# A minibinder for a DUF488 protein, mutation by mutation

The target is a bacterial DUF488 domain-containing protein.

Target sequence: MIRIKRLYDPAGEEDGYRILVDRLWPRGISKESARIDLWMKEIAPSADLRKWFCHDTAKWEEFTRHYTLELSEKREKLMEIKRLEREHQSVTLLYASKDTVHNQAQVLWQVLTEMAE

Starting binder sequence: QPPTSEEDYLYYKKANKILERVAKENGLSDDQADEILYGMEDYLDKNNGSDEEIEEEVKKLVKKLLQ

A model of the two together, with the target as the first chain:
């Protein structure tokens, strides 16, 4: 099972292995207080893509295509997430953005769930 | 060689502590402090600065924000 949860929402046991997929570490948060098991900044969108998107929801479709293309070059990291899911039965992708719909975790989740095993 | 996840975490935590202190000293709002953090992205990705170097970068960005 792969889930998505905003970092600031309460952690639960059903979350399993909790992976932060933001490029920047959030302000005021420790690994312990947020129960973050892994910070995988390498899987986050490139700095150039993030700056280009700049939370402009009119660019969402194009952002999705570009980020999916970036992820196609990160197979090793994608496979690491799939391994952690097998080991822990559940993985939760954590993101910090206030936009619960148009964030990178949604695209990453789609890519991971469409991967052949 | 890329740093380990733990080394990155400790570096970003150090930077966040410095940012919080400088933001408080300058009366920045939460939104302004977040803007400084996002402005630090390239610096933090490319550098492994000392406390002093990080503080100078934060102060530079704060000065720019307040202009």

All structures and effects on binding described here are predicted by computation, and none has been measured.

## The target loop around R27

The first variant carries N16F. In the starting binder, which is the incumbent until a variant outperforms it, N16 on helix 1 hydrogen-bonds to the backbone of target W25 and P26. The mutation is predicted to destabilize the complex severely. F16 lies against target W25 and R27, while binder D30 and A33 lose their salt bridge and packing with R27, respectively. A phenyl ring cannot replace the amide's hydrogen bonds, and its bulk probably also displaces the arginine.

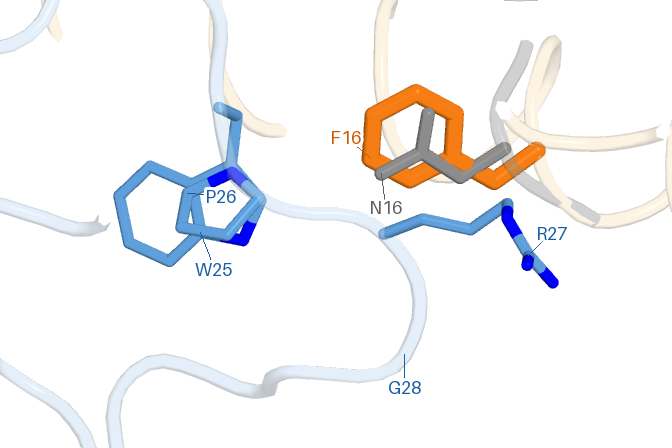
N16F, with the old side chain in gray, the new one in orange, and target W25, P26, R27 and G28 in blue. In every panel, a dashed line is a polar contact in that particular model; some don't hold up in repeat predictions, and the text doesn't count them.

D30Q alters a helix 2 residue that holds target R27 through a salt bridge and a backbone hydrogen bond. Predicted affinity stays about level, and the incumbent remains. Q30 keeps the backbone bond and trades the salt bridge for a hydrogen bond, which seems an adequate substitute.

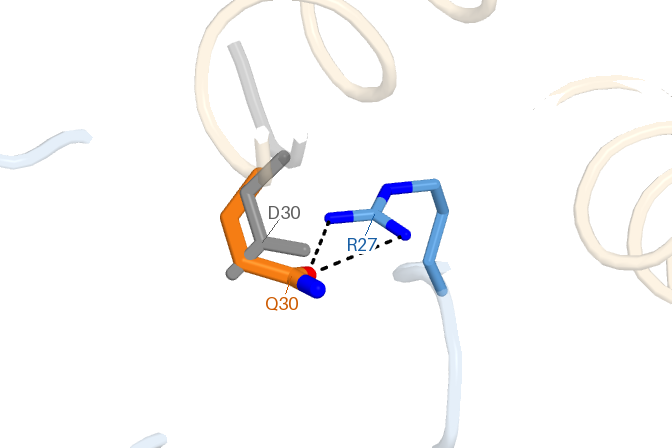
D30Q beside target R27.

## Helix 2 opposite target R23, R50 and K51

Further along helix 2, D42Q neutralizes the binder's salt-bridge partner for target K51. Neither a gain nor a loss is predicted, so D42 stays. Q42 only grazes target A47 and D48. The original ion pair may be worth little, as is common where water competes for both charges.

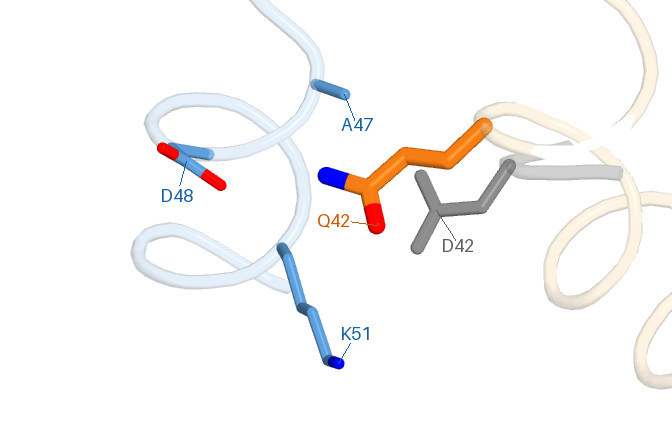
D42Q with target A47, D48 and K51.

D30Q/E41K combines the earlier mutation beside target R27 with a charge reversal on helix 2. Binder E41 forms salt bridges with target R23 and R50 and also rests against L24 and A47. The result is a large predicted loss. The variant cannot be placed reliably on the target, so its contacts are unknown. Since D30Q alone is tolerated, the likely cause is E41K, which would bring a positive charge up to the arginines.

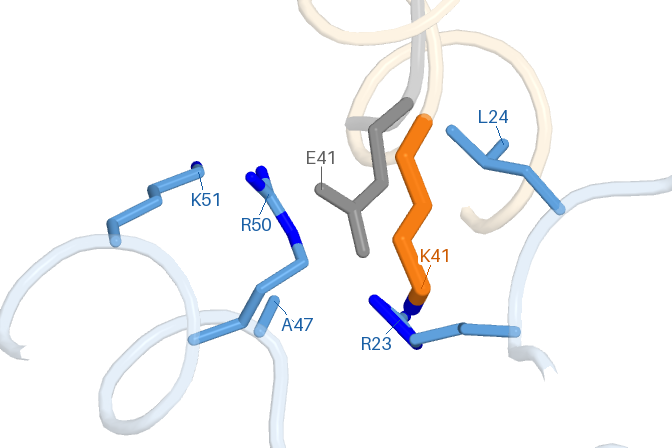
E41K, overlaid on the incumbent's pose, with target R23, L24, A47, R50 and K51.

## The target surface from L24 to K31

Y9E replaces a helix 1 tyrosine that nestles against target W25, K31 and W39 and hydrogen-bonds to the K31 backbone. It is expected to reduce affinity. E9 touches the same residues and forms a salt bridge with K31, and binder K13 settles against W25. However, the backbone bond disappears, as does the bridge from binder E6 to K31. The variant apparently just exchanges ion pairs while giving up a ring well suited to tryptophan neighbors.

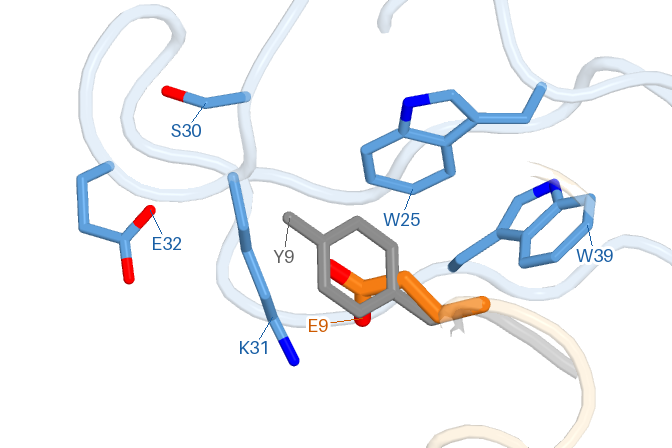
Y9E among target W25, S30, K31, E32 and W39.

Binder E20, also on helix 1, pairs its charge with target R27. Mutating it, as E20W, brings a large predicted loss. W20 does lie against R27, but binder L37 shifts from R27 to target L24, and binder Y12 loses its packing with target W25. Aromatic rings can be good partners for arginine, yet here the ring seems unable to repay the missing salt bridge and the disturbed neighbors.

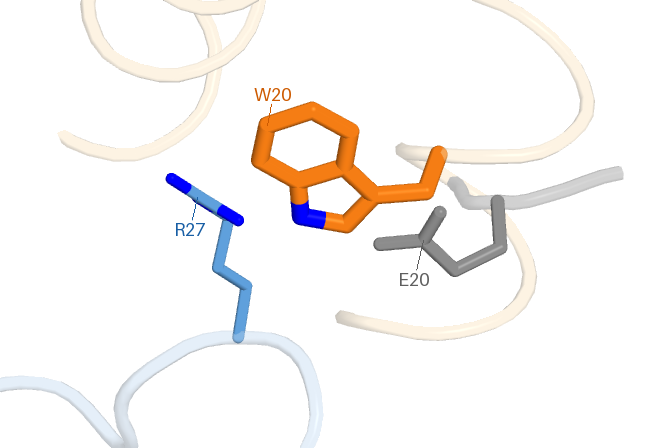
E20W next to target R27.

Y38E puts an acid in place of a helix 2 ring that leans on target L24. The modelled complex is about as stable as before, and the mutation is not kept. E38 makes only glancing contact with target L24 and H55. Binder Y12 loses its hydrogen bond to target K41, and binder E41 its packing against target R23, suggesting that these contacts are dispensable.

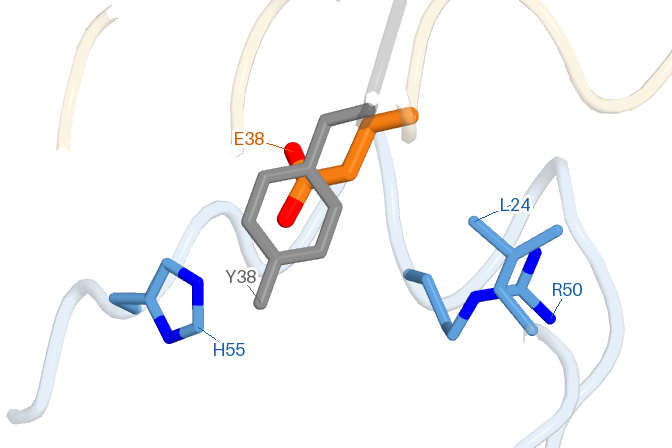
Y38E with target L24, R50 and H55.

A33F enlarges a small helix 2 residue tucked against target R27. This is predicted to destabilize the complex. F33 still contacts R27, but the arginine loses its salt bridge with binder E20 and its packing with binder L37. The alanine may be useful because it leaves R27 room to reach other partners.

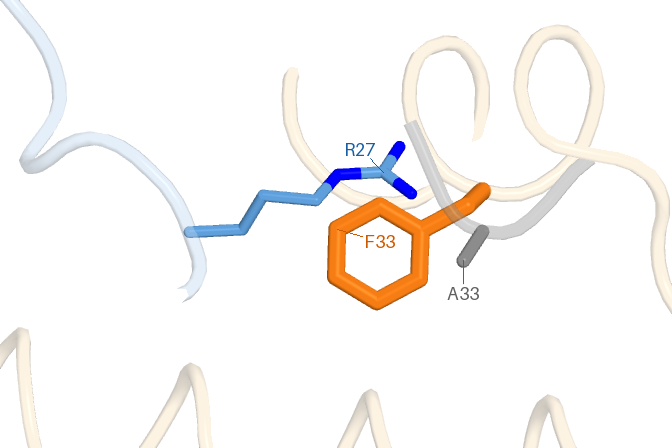
A33F against target R27.

## Helix 1 beside target I29 and S30

K13R exchanges one basic residue for another on helix 1, where the lysine only brushes target W25, I29 and S30. The mutation is expected to enhance affinity, and this variant becomes the incumbent. R13 rests against W25 and S30 and hydrogen-bonds to the I29 backbone. With the charge unchanged, the benefit plausibly comes from a larger, flat-ended side chain that reaches the loop.

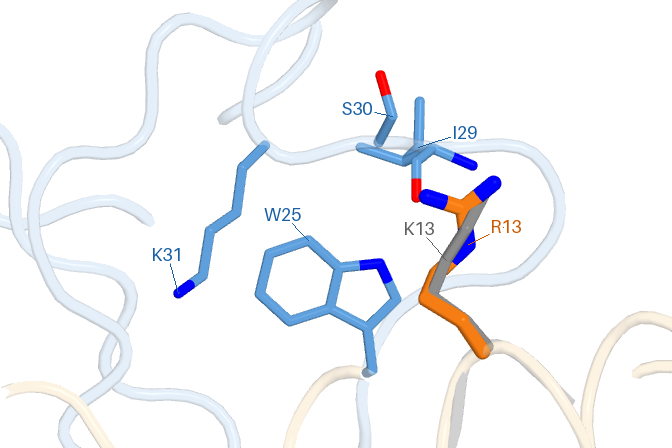
K13R with target W25, I29, S30 and K31.

R13Y then replaces that arginine, with its contacts to target W25, I29 and S30, by an aromatic residue. Predicted affinity hardly moves, and R13 is carried forward. Y13 retains only the packing against S30. Neither the charge nor the I29 hydrogen bond therefore looks essential, and reaching the loop with a broad side chain may be enough.

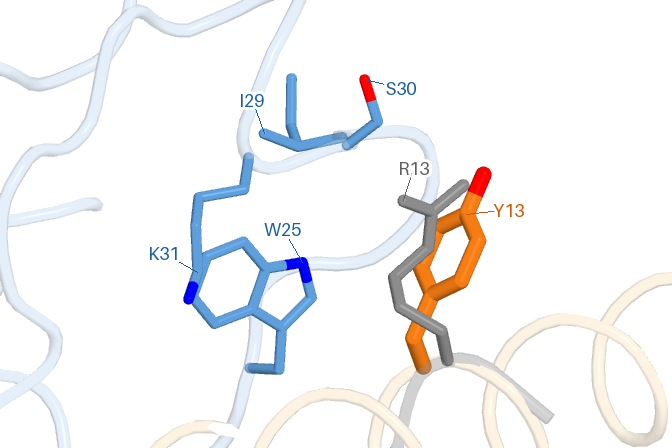
R13Y facing target W25, I29, S30 and K31.

## Both helices around target L24, W25 and R27

Y38Q swaps the helix 2 tyrosine resting on target L24 for a neutral amide. No appreciable change in stability is predicted, and the incumbent stands. Q38 scarcely reaches L24, binder Y12 again loses its hydrogen bond to target K41, and binder E41 loses its packing with target A47. As with glutamate here, the interface seems to manage without the ring.

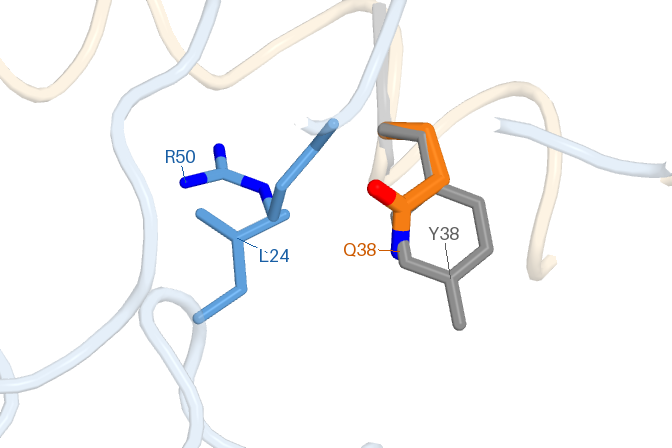
Y38Q near target L24 and R50.

Q1I/Y12I changes the binder's first residue, which has no persistent target contact, and a helix 1 tyrosine that sits against target L24, W25 and W39 and hydrogen-bonds to K41. Together they are expected to reduce affinity sharply. I1 remains unengaged, I12 keeps W25 and W39 but misses L24, and binder R13 comes away from W25. The contacts point toward lost aromatic packing at position 12, especially as the Y38 variants shed the K41 bond harmlessly, but neither mutation is tested alone.

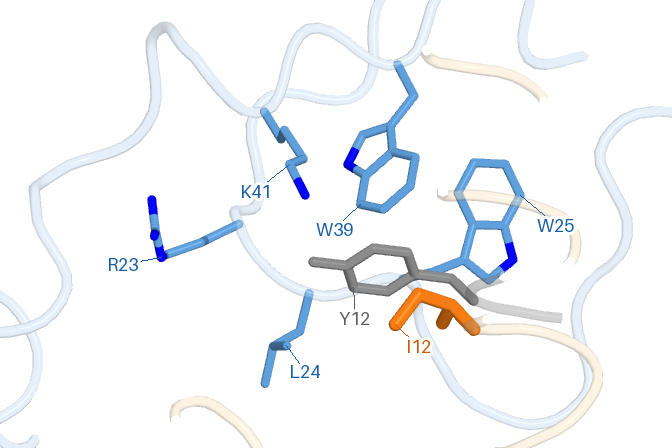
Y12I among target R23, L24, W25, W39 and K41.

With A33E, the helix 2 alanine touching target R27 becomes an acid. The outcome is a predicted loss. E33 lies against R27 and forms a salt bridge with it, but binder E20 and D30 lose theirs, and E20 loses its packing too. The new acid appears to compete with the existing ones. Both larger residues tried at position 33 break the E20 bridge, which favors crowding as the explanation.

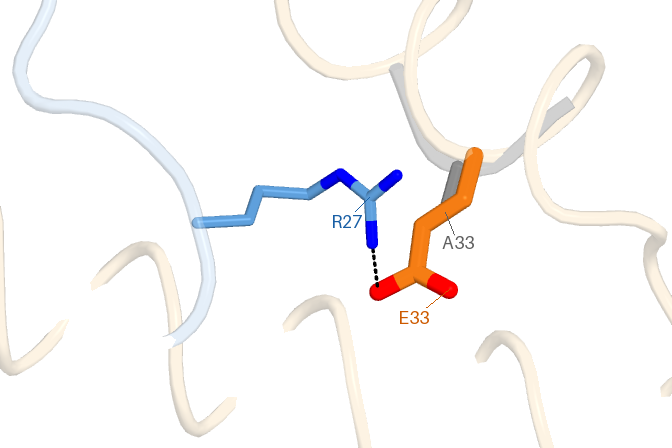
A33E beside target R27.

Y38E returns, now in the incumbent carrying R13, and again removes the ring from target L24. Predicted stability is essentially unchanged, so Y38 stays. E38 just skims target L24 and H55, while binder Y12 loses its bond to target K41 and binder E41 its packing with target A47. Agreement across both backgrounds suggests that position 38 is permissive.

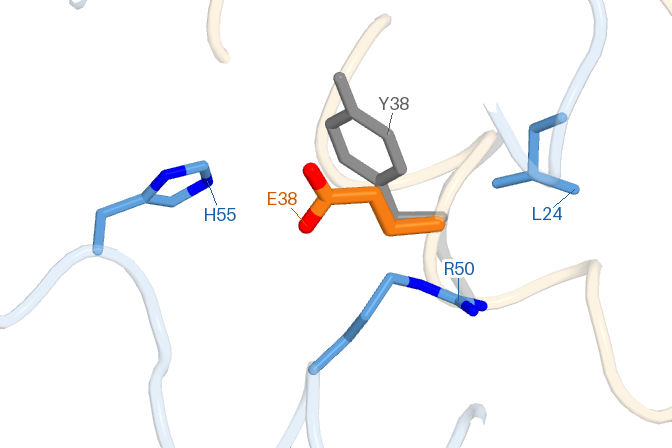
Y38E shown with target L24, R50 and H55.

Y9L/E41D alters both helices. In the incumbent, Y9 contacts target W25 and K31 and bonds to the K31 backbone, while E41 bridges target R23 and R50 and touches L24 and A47. The pair is predicted to destabilize the complex. L9 meets target W25 and W39 but leaves K31, and the shorter D41 keeps its salt bridges but leaves A47. Binder E6 also loses its bridge to K31, and binder R13 its bond to target I29. Either mutation, or both, could be responsible.

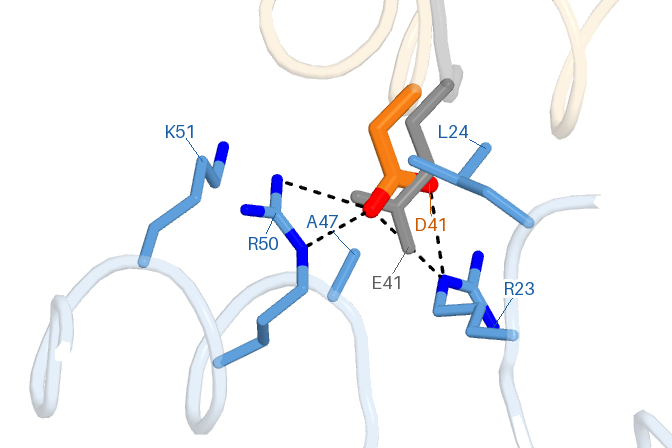
E41D with target R23, L24, A47, R50 and K51.

## Target W39, K41 and the neighboring basic residues

D8I places a hydrophobic residue on helix 1, where the aspartate lies against target K41 and forms a salt bridge with it. This yields a predicted gain, and I8 joins R13 in the incumbent. The isoleucine settles against target W39. Covering part of a tryptophan is probably worth more here than an ion pair that must compete with water.

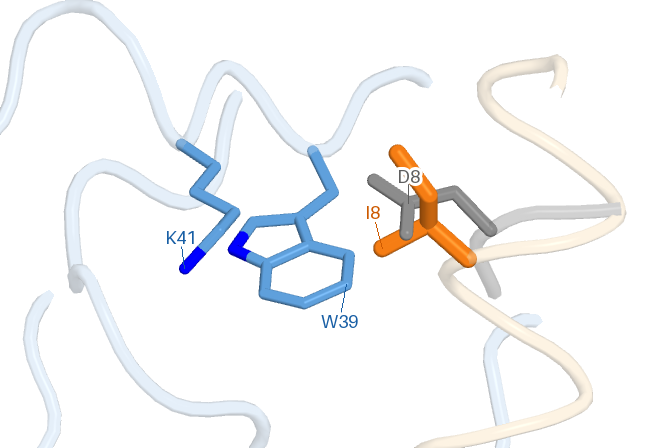
D8I beside target W39 and K41.

E41L makes a similar exchange on helix 2, at the glutamate that bridges target R23 and R50 and touches L24 and A47. It is predicted to destabilize the complex greatly. L41 fits against R23, L24 and A47, and binder L37 and Y38 gain packing with target L24 and R50, respectively. The salt bridges are gone, however, and the added packing apparently cannot make up for them.

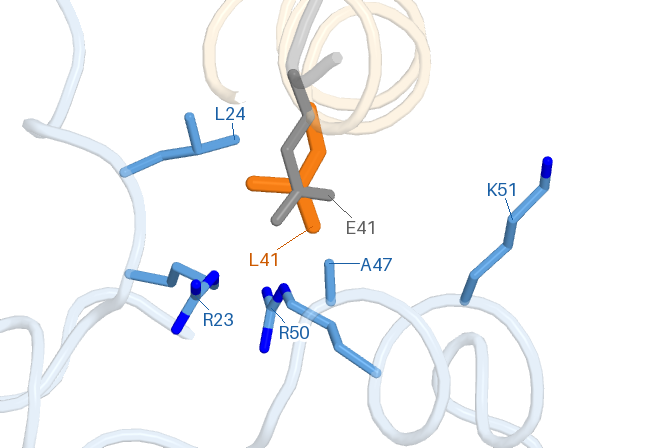
E41L among target R23, L24, A47, R50 and K51.

D42E lengthens the helix 2 acid paired with target K51. Expected affinity is much the same, and the mutation is set aside. E42 keeps the bridge but approaches the like charge of target D48, while binder Y38 gains contact with target R50. These effects may cancel, or, as D42Q suggests, the position may simply matter little.

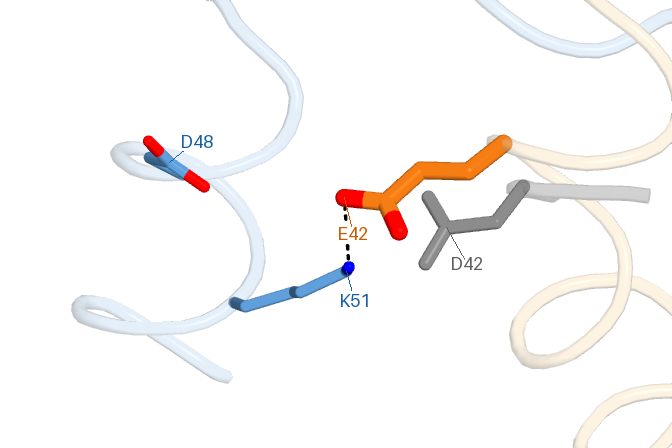
D42E with target D48 and K51.

D45E/N47Y lengthens the helix 2 acid that bridges target R23 and K41, and replaces a binder loop asparagine that has no lasting target contact. The combination is predicted to stabilize the complex and becomes the incumbent. E45 keeps the same bridges, Y47 lightly brushes target K41, and binder Y38 gains packing with target R50. That packing also appears with D42E, without benefit, so the contacts offer no clear explanation, and neither mutation can be credited alone.

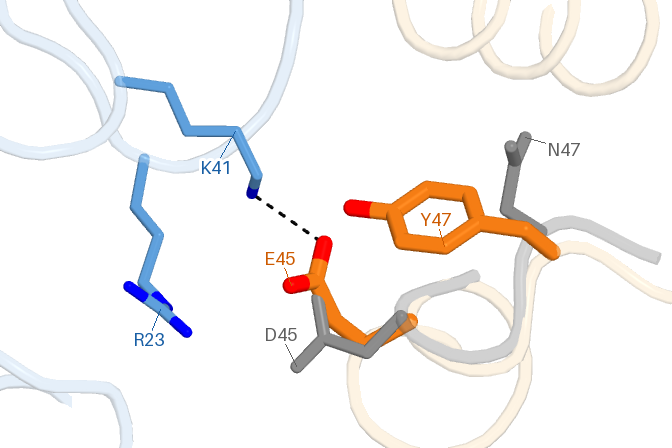
D45E/N47Y near target R23 and K41.

## The interface as a whole

The best design is D8I/K13R/D45E/N47Y, with a large predicted gain over the start and a confidently modelled interface.

Final binder sequence: QPPTSEEIYLYYRKANKILERVAKENGLSDDQADEILYGMEDYLEKYNGSDEEIEEEVKKLVKKLLQ

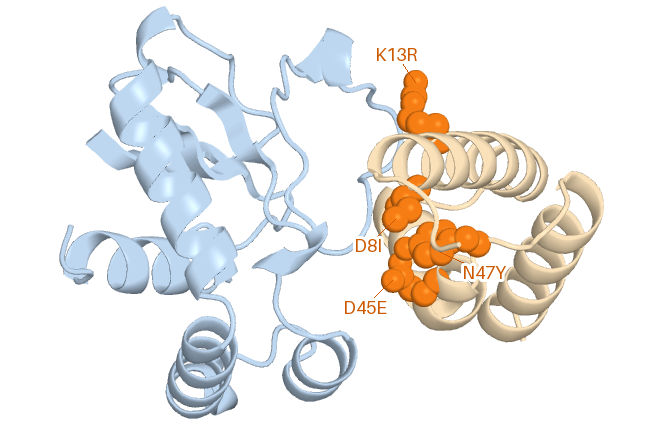
The final complex, with the target in pale blue, the binder in pale orange, and side chains that differ from the start as orange spheres.

On binder helix 1, the predictions favor hydrophobic and aromatic cover for target L24, W25 and W39: isoleucine at position 8, tyrosine at 9 and, less certainly, tyrosine at 12. Position 13 suits a broad side chain that reaches target S30, either arginine or tyrosine. Position 16 favors a compact amide that can bond to the target backbone over a bulky ring.

The target's arginines call for well-placed acids. The predictions favor binder E20 opposite target R27, with a small A33 leaving it room, and binder E41 opposite target R23 and R50. Binder E45 and Y47 are supported only as a pair, while positions 30, 38 and 42 tolerate the substitutions tried. The changes to avoid are removing or reversing the charge at binder position 41, putting large rings at 16 or 20, replacing the ring at 9 with an acid, and crowding target R27 from position 33, even with a complementary charge.